Engineer: How can an antibody grip a surface that mixes charged side chains, greasy methionines and exposed loop backbone? The target is the DNA-binding protein Fis from Buchnera aphidicola subsp. Schizaphis graminum.

Its sequence: MSEESMDTGFLVINTKDKQDKTVKKPLRILIKKSLENYFLHLDKSQCVSNLYQLVLSELEQPLLDIIMQHTRGNQTRAASIMGINRSTLRKKLKRYGMN

The starting Fv: VH: QVQLVQSGAEVKKPGASVKVSCKASGYTSTDVYMHWVRQAPGQGLEWMGYIFIDDGDTKYAQNFQDRVTMTRDTSISTAYMELSRLRSDDTAVYYCARNGENSALGFGMHYWGQGTTVTVSS VL: DIVMSQSPSSLSASVGDRVTITCKSSQSNSYFKFSSRRLAWYQQKPGKSPKLLIYWVDIRASGVPDRFSGSGSGTDFTLTISSLQPEDFATYYCQQGGTTITFGQGTKLEIK

Here is the predicted structure of the unmutated complex.
Amino acid sequence: MSEESMDTGFLVINTKDKQDKTVKKPLRILIKKSLENYFLHLDKSQCVSNLYQLVLSELEQPLLDIIMQHTRGNQTRAASIMGINRSTLRKKLKRYGMN
Amino acid sequence: QVQLVQSGAEVKKPGASVKVSCKASGYTSTDVYMHWVRQAPGQGLEWMGYIFIDDGDTKYAQNFQDRVTMTRDTSISTAYMELSRLRSDDTAVYYCARNGENSALGFGMHYWGQGTTVTVSS
Amino acid sequence: DIVMSQSPSSLSASVGDRVTITCKSSQSNSYFKFSSRRLAWYQQKPGKSPKLLIYWVDIRASGVPDRFSGSGSGTDFTLTISSLQPEDFATYYCQQGGTTITFGQGTKLEIK
Repeated sequence: MSEESMDTGFLVINTKDKQDKTVKKPLRILIKKSLENYFLHLDKSQCVSNLYQLVLSELEQPLLDIIMQHTRGNQTRAASIMGINRSTLRKKLKRYGMN
Repeated sequence: QVQLVQSGAEVKKPGASVKVSCKASGYTSTDVYMHWVRQAPGQGLEWMGYIFIDDGDTKYAQNFQDRVTMTRDTSISTAYMELSRLRSDDTAVYYCARNGENSALGFGMHYWGQGTTVTVSS
Repeated sequence: DIVMSQSPSSLSASVGDRVTITCKSSQSNSYFKFSSRRLAWYQQKPGKSPKLLIYWVDIRASGVPDRFSGSGSGTDFTLTISSLQPEDFATYYCQQGGTTITFGQGTKLEIK
């Protein structure tokens, strides 16, 4: 699949700059800024663990919610849209109570 | 047409076990949840649990957790519910019920068995 | 576990009446709508298995007459029968699914 065949609407969102002017930024930039802010505001005594799952769950939950709404609970169609096998989808759904 | 046919009525003594079968016919895939639901005389519907037919994954309602076992045999398209340590208040009609194919939980139980009456008396 | 409360517990009505039955859940997650819309309605006549009427809050199951409709959001859900027919006298149950399945206690609809 080439990059030109992907729908990029999801990957670009509107945000505000310092002058309260609306600009479009890739989602990856906003995620990076959120993580920078997270580490900037950590209490020195706090132990950071499971960060991968923390970040992943922030993406997975809204993704699964929307895909399962779109497919009206059809797990086979949902797996196809996500490009993952159905058993993998079922594991992710069970993690969030969406099976 | 999908049809669910359950085993016949049972009369049991307190302390015994009962195993109810539910045979699917008419066309079925294994990509379905089979639920068990009971109804005591004059009472409402009570969910007991499900089994996902493909992989045998189960979830039981809390008040049945230590007494119920749900299994299936995909080679004969049959699901089973076994309830142990029977009490008189387990007297009820027991239904199997199935979601639509490829459907997540909570999209309705589209197909119901005819029910199996289990009477527990001393 | 989510508790489902139906009201009324019984009701008398005449053929041709508009009837509403409500179902209220003890919990809601309005941000993740997939889980909050996993609600169904069933009809059960004496001596018979339940029959699915509505699923996904408002989708009519195959073969169910137009007079049956569902609505609601959040914690509050409604089954409506727009013009009651003689065959509609039955007990009605709501059902919500998430990690576990919970039925409402039922609403008995009787002839007036």

Analyst: All structures and binding effects here are predictions from modelled interfaces, not measurements. Numbering is sequential along each chain. Antibody residues are marked VH or VL, and unmarked ones belong to Fis.

Engineer: Is the VL p.Phe32Gly mutant a weaker or stronger partner for Fis?

Analyst: Far weaker, by prediction. This CDR-L1 ring rests against helical Gln61, Pro62 and Asp65, and without it no reliable binding arrangement emerges. Glycine probably both removes packing and loosens the loop. The start remains the working design.

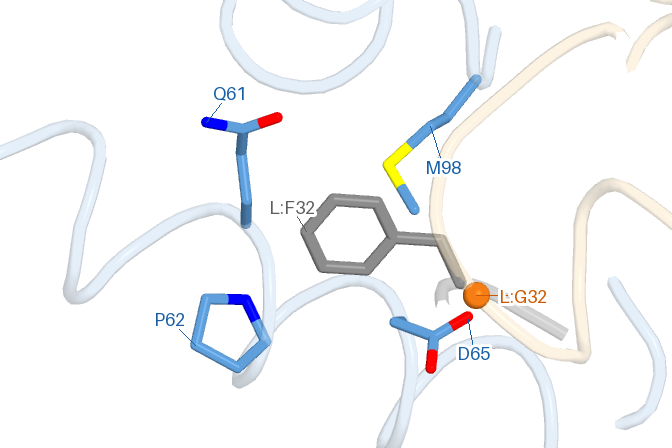
VL p.Phe32Gly beside Fis Gln61, Pro62 and Asp65, with the old side chain gray, the new residue orange and target residues blue. Throughout, dashed lines are the polar contacts of just the one model drawn; some don't hold up in repeat predictions, and the text doesn't count them.

Engineer: Would you expect VH p.Tyr33Ser + VH p.Asn102Ser + VL p.Phe34Leu to help engagement?

Analyst: No, it is expected to hinder it severely. Originally, VH Tyr33 hydrogen-bonds to Arg90 and Asn99, VH Asn102 bonds to Gln75 and Thr76, and VL Phe34 covers Met68 and Met98. The mutant cannot be placed with confidence, and no single replacement can be blamed.

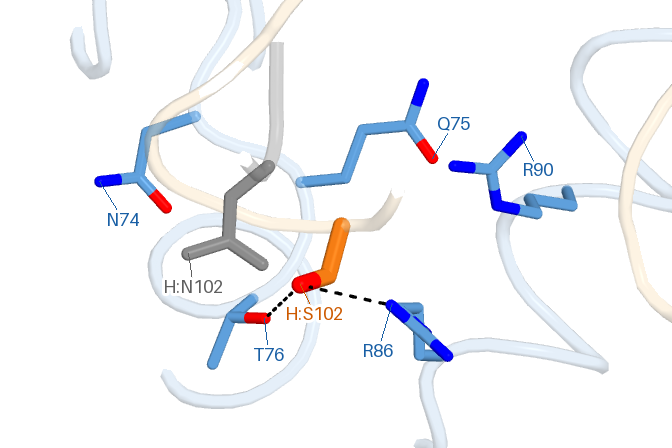
VH p.Asn102Ser near Fis Asn74, Gln75 and Thr76.

Engineer: Is VH p.Asn102Gly better, worse or the same?

Analyst: Better in the model, so it joins the working design. This CDR-H3 position gives up its Thr76 contacts but keeps its backbone bond to Gln75, while VH Asp55 gains a salt bridge to Arg90. Glycine may let the loop settle more comfortably against the Fis backbone.

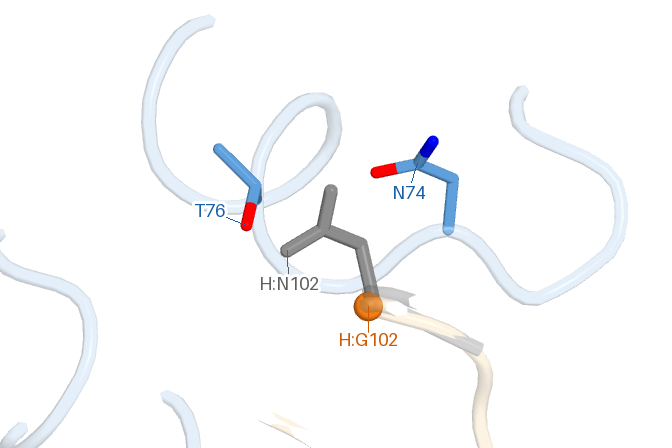
VH p.Asn102Gly beside Fis Asn74 and Thr76.

Engineer: Is VH p.Phe107Val + VL p.Phe34Tyr + VL p.Ser35Asn predicted to bind more strongly?

Analyst: Yes, slightly, and all three carry forward. VL Asn35 hydrogen-bonds to the Gly97 backbone, which serine only grazes. VL Tyr34 retains both methionines, and VH Val107 keeps Gly73 but leaves Arg72. The new bond may help, though the contributions cannot be separated.

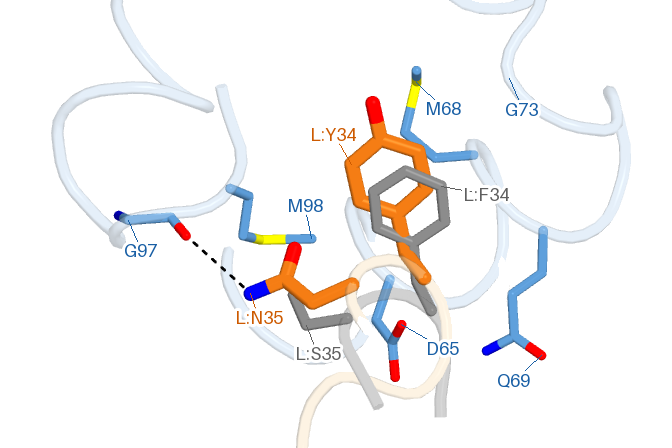
VL p.Phe34Tyr + VL p.Ser35Asn near Fis Asp65, Met68, Gly97 and Met98.

Engineer: Verdict on VH p.Ser103Leu?

Analyst: Predicted beneficial, and retained. Serine in this CDR-H3 position hardly reaches Gly73 and Gln75, whereas leucine lies against Asn74. Even a polar residue offers packing surface, which the longer side chain probably exploits.

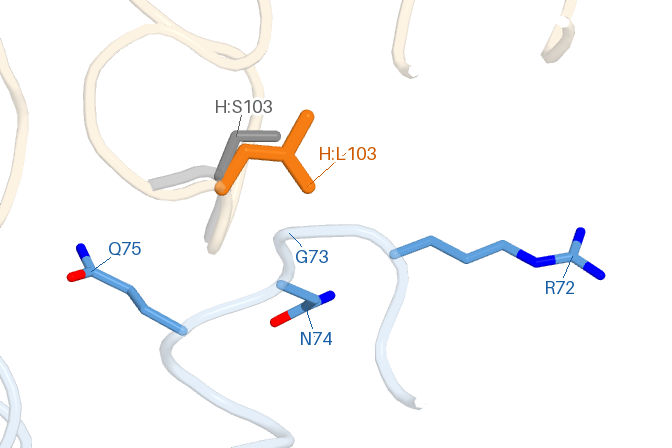
VH p.Ser103Leu beside Fis Gly73, Asn74 and Gln75.

Engineer: Could VH p.Asp57Glu weaken the interaction?

Analyst: Unlikely; modelled binding stays similar, and aspartate remains. The longer CDR-H2 acid pairs with Arg90 as well as Lys94. Extra salt bridges can yield little, since charges must shed water to pair.

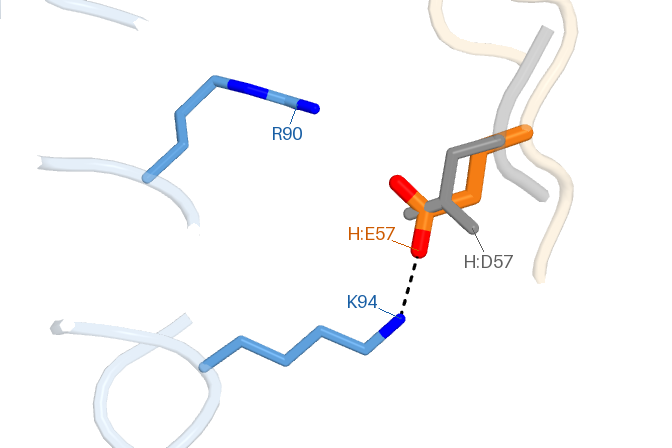
VH p.Asp57Glu with Fis Arg90 and Lys94.

Engineer: Does VL p.Tyr34Ile make a weaker or stronger partner?

Analyst: Much weaker, the prediction says. Isoleucine preserves the backbone bond to Asp65 and touches Met68 and Met98, but neighbouring VL Asn35 loses its bond to Gly97. A flat aromatic ring may seat CDR-L1 in a way that a branched chain cannot.

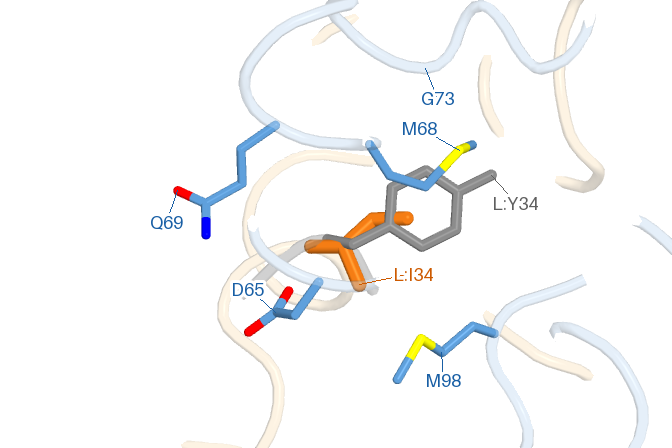
VL p.Tyr34Ile against Fis Asp65, Met68 and Met98.

Engineer: Should VH p.Leu105Pro help the antibody engage?

Analyst: Yes, a slight gain is expected, and it enters the working design. Both residues contact the terminal Asn99. Elsewhere, VH Asp31 gains a hydrogen bond to Thr76 and VH Tyr33 one to Gln75, although VH Asp57 loses Lys94. Proline may steady CDR-H3 in a useful shape.

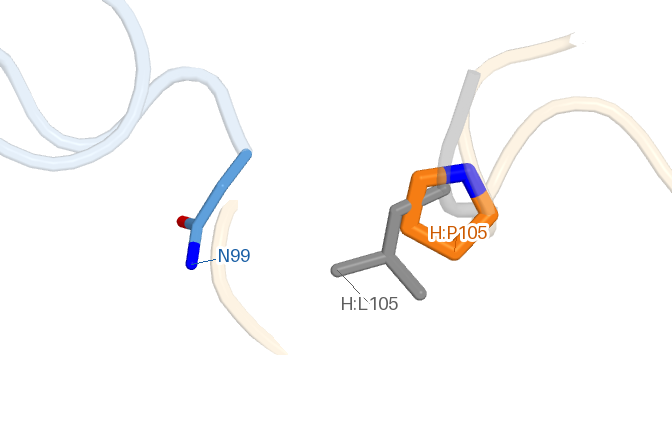
VH p.Leu105Pro beside Fis Asn99.

Engineer: Is VH p.Val107Leu better, worse or the same as the working design?

Analyst: About the same, as computed, so valine stays. Both meet Gly73 from CDR-H3, and the added carbon finds no new partner.

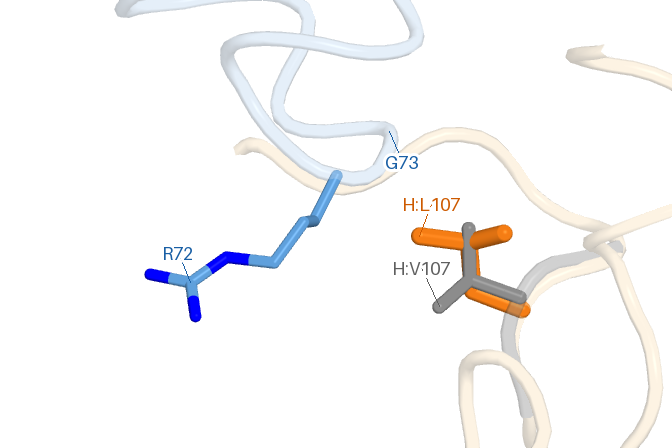
VH p.Val107Leu near Fis Arg72 and Gly73.

Engineer: Is VH p.Asp55Gln predicted to bind more strongly?

Analyst: No, it appears comparable and is not adopted. The neutral amide forfeits a CDR-H2 salt bridge to Arg90. Nearby VH Asp57 also pairs with that arginine, perhaps cushioning the loss.

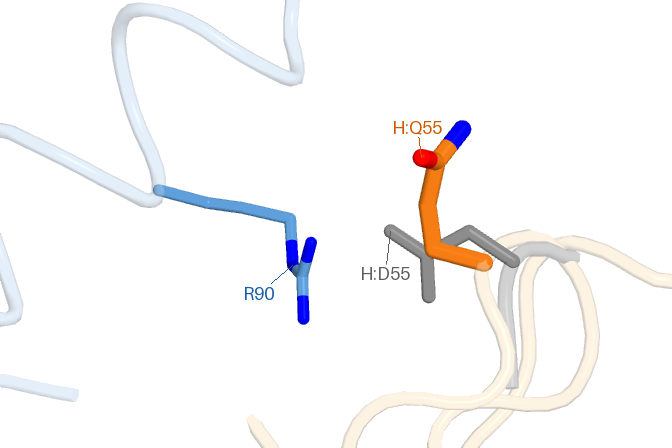
VH p.Asp55Gln beside Fis Arg90.

Engineer: Your verdict on VL p.Gly98Val?

Analyst: Neutral in the prediction, so glycine remains. Either residue only skims the Fis tail from CDR-L3. VL Thr99 gains a backbone bond to Asn99 while VL Tyr34 loses its bond to Met98, possibly an even trade.

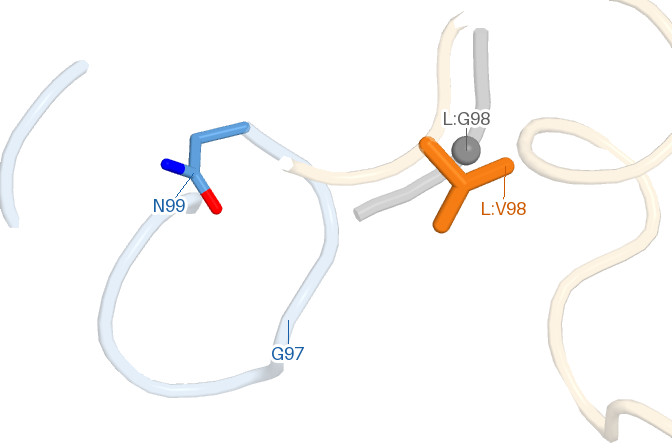
VL p.Gly98Val near Fis Gly97 and Asn99.

Engineer: Could VL p.Lys33Leu loosen the complex?

Analyst: Unlikely; predicted binding is similar, and lysine stays. Leucine drops the contact with Gln69 but maintains the bond to Asp65. That bond comes from the CDR-L1 backbone, which may be why the positive charge seems dispensable.

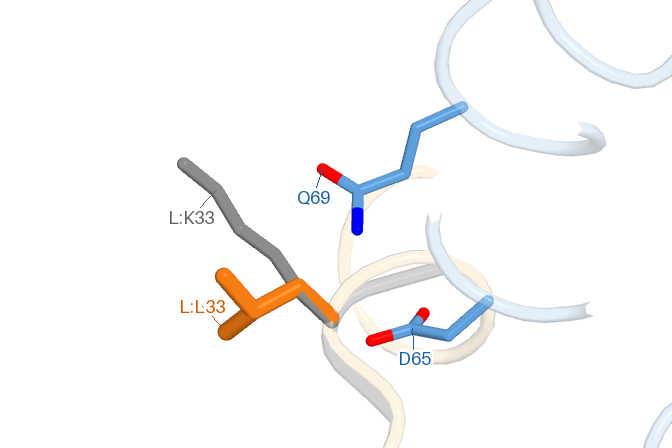
VL p.Lys33Leu with Fis Asp65 and Gln69.

Engineer: Is the VH p.Val107Tyr mutant weaker or stronger?

Analyst: Far weaker in the model. Tyrosine keeps Gly73 and adds packing and a hydrogen bond at Arg72, yet VH Tyr33 loses Gln75 and VH Phe52 loses Arg86. The long, rigid side chain may nudge VH out of position, so a local gain can accompany an overall loss.

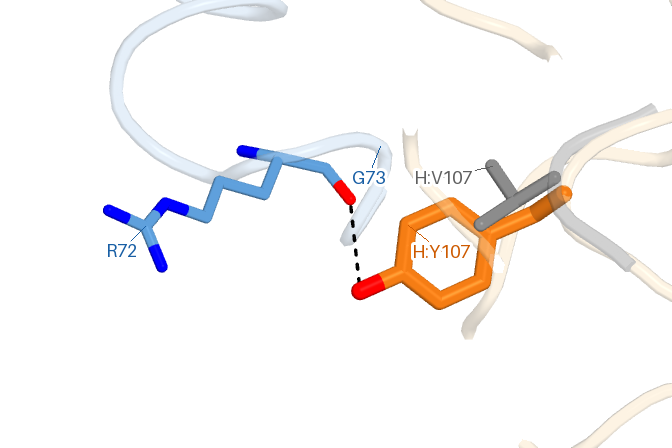
VH p.Val107Tyr beside Fis Arg72 and Gly73.

Engineer: Would you expect VH p.Phe52His + VH p.Val107Gln + VL p.Tyr31Phe to help?

Analyst: No, computed engagement is about unchanged, and none is kept. VH Gln107 adds a bond to the Arg72 backbone. Meanwhile, VH His52 holds Arg90 but releases Arg86, and VL Phe31 holds Gln61 but releases Pro62. These effects may cancel, or each may be small.

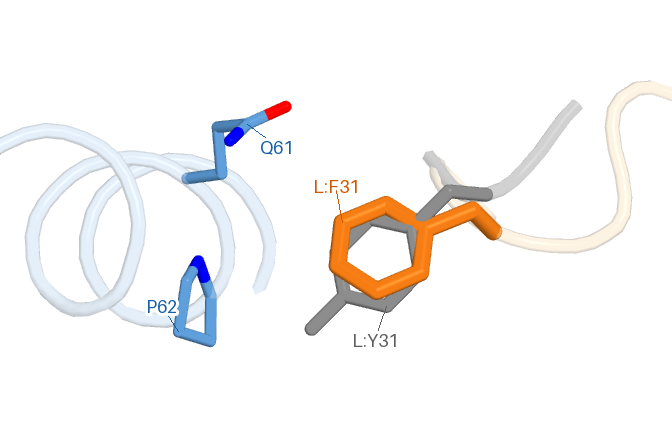
VL p.Tyr31Phe near Fis Gln61 and Pro62.

Engineer: And VH p.Val107Ser: better, worse or the same?

Analyst: Much the same by prediction, leaving valine in place. Serine only brushes Gly73, suggesting that valine's packing there contributes little.

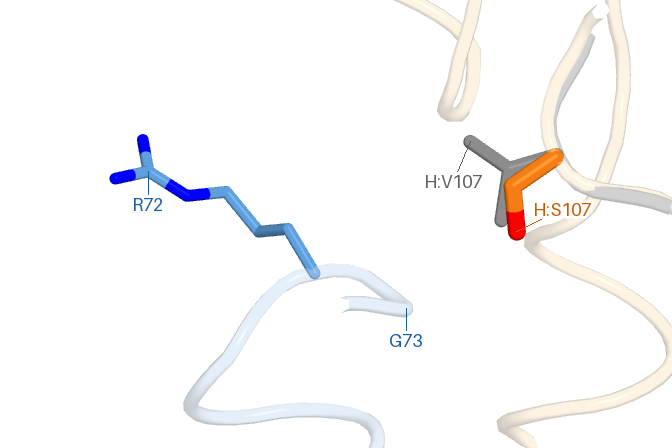
VH p.Val107Ser with Fis Arg72 and Gly73.

Engineer: Is stronger binding predicted for VH p.Asp57Tyr + VH p.Leu103Asn + VL p.Asn35Val?

Analyst: No, the prediction is weaker. VH Tyr57 trades a salt bridge with Arg90 for contact with Lys94, VH Asn103 hydrogen-bonds to Asn74 instead of covering it, and VL Val35 swaps the Gly97 bond for contact with Met98. VH Tyr33 also loses its bonds to Gln75 and Arg90. Which replacement costs most is unresolved.

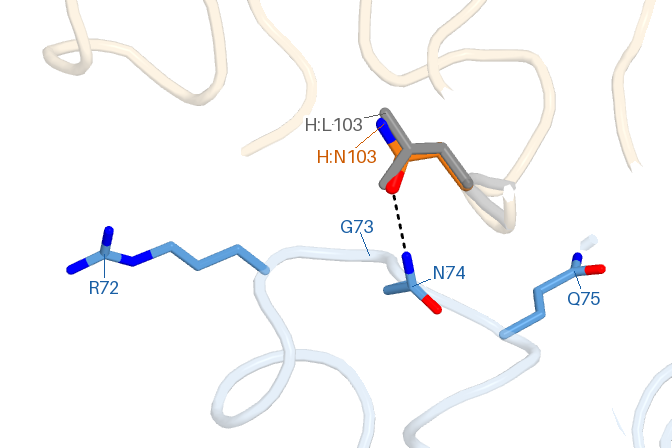
VH p.Leu103Asn near Fis Gly73, Asn74 and Gln75.

Engineer: Verdict on VH p.Phe52Tyr?

Analyst: Expected to be neutral, so phenylalanine stays. The CDR-H2 ring still lies against Arg90, though no longer Arg86, and the hydroxyl finds no hydrogen bond with Fis.

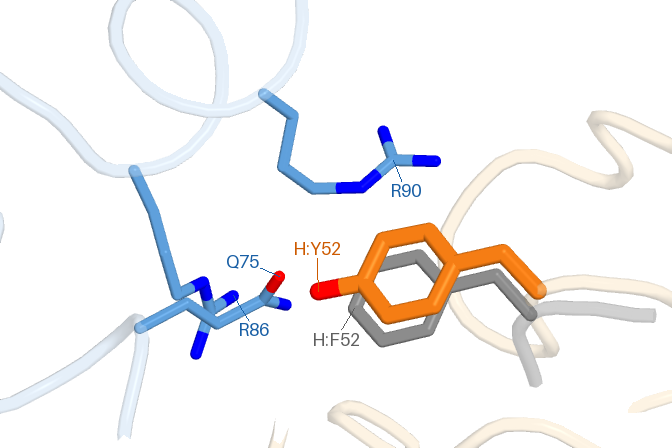
VH p.Phe52Tyr near Fis Gln75, Arg86 and Arg90.

Engineer: Which design comes out best overall?

Analyst: The one carrying VH p.Asn102Gly + VH p.Ser103Leu + VH p.Leu105Pro + VH p.Phe107Val + VL p.Phe34Tyr + VL p.Ser35Asn. It is predicted to bind far better than the start, with a confidently modelled interface.

Its sequence: VH: QVQLVQSGAEVKKPGASVKVSCKASGYTSTDVYMHWVRQAPGQGLEWMGYIFIDDGDTKYAQNFQDRVTMTRDTSISTAYMELSRLRSDDTAVYYCARNGEGLAPGVGMHYWGQGTTVTVSS VL: DIVMSQSPSSLSASVGDRVTITCKSSQSNSYFKYNSRRLAWYQQKPGKSPKLLIYWVDIRASGVPDRFSGSGSGTDFTLTISSLQPEDFATYYCQQGGTTITFGQGTKLEIK

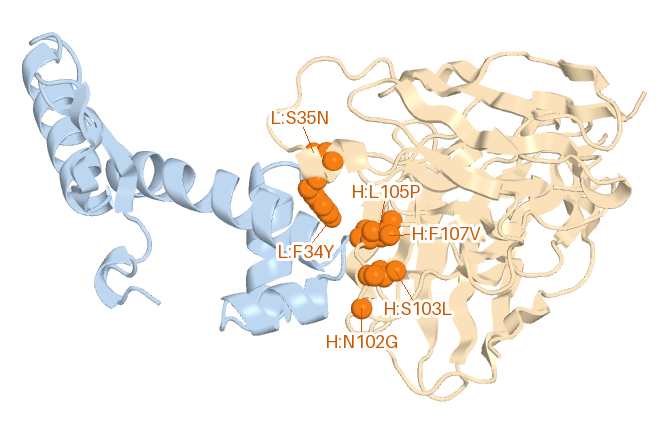
The final complex, with Fis pale blue, the antibody pale orange and side chains that differ from the start as orange spheres.

Engineer: What does Fis want from a binder, then?

Analyst: The predictions favor aromatic rings at VL positions 32 and 34, over the patch formed by Gln61, Asp65, Met68 and Met98. Beside them, VL Asn35 and VL Arg38 bond to the backbone of the Fis tail, though neither is tested alone. In CDR-H3, the preference is for tiny VH Gly102 against the backbone of Gln75 and Thr76, hydrophobic VH Leu103 over Asn74 and, slightly, rigid VH Pro105.

Arg86 and Arg90 are met by VH acids and the rings of VH Tyr33 and VH Phe52, although adding or removing a single salt bridge there can make little predicted difference. VH position 107 accepts valine, leucine or serine about equally. The predictions argue most clearly against tyrosine there, glycine at VL position 32 and isoleucine at VL position 34.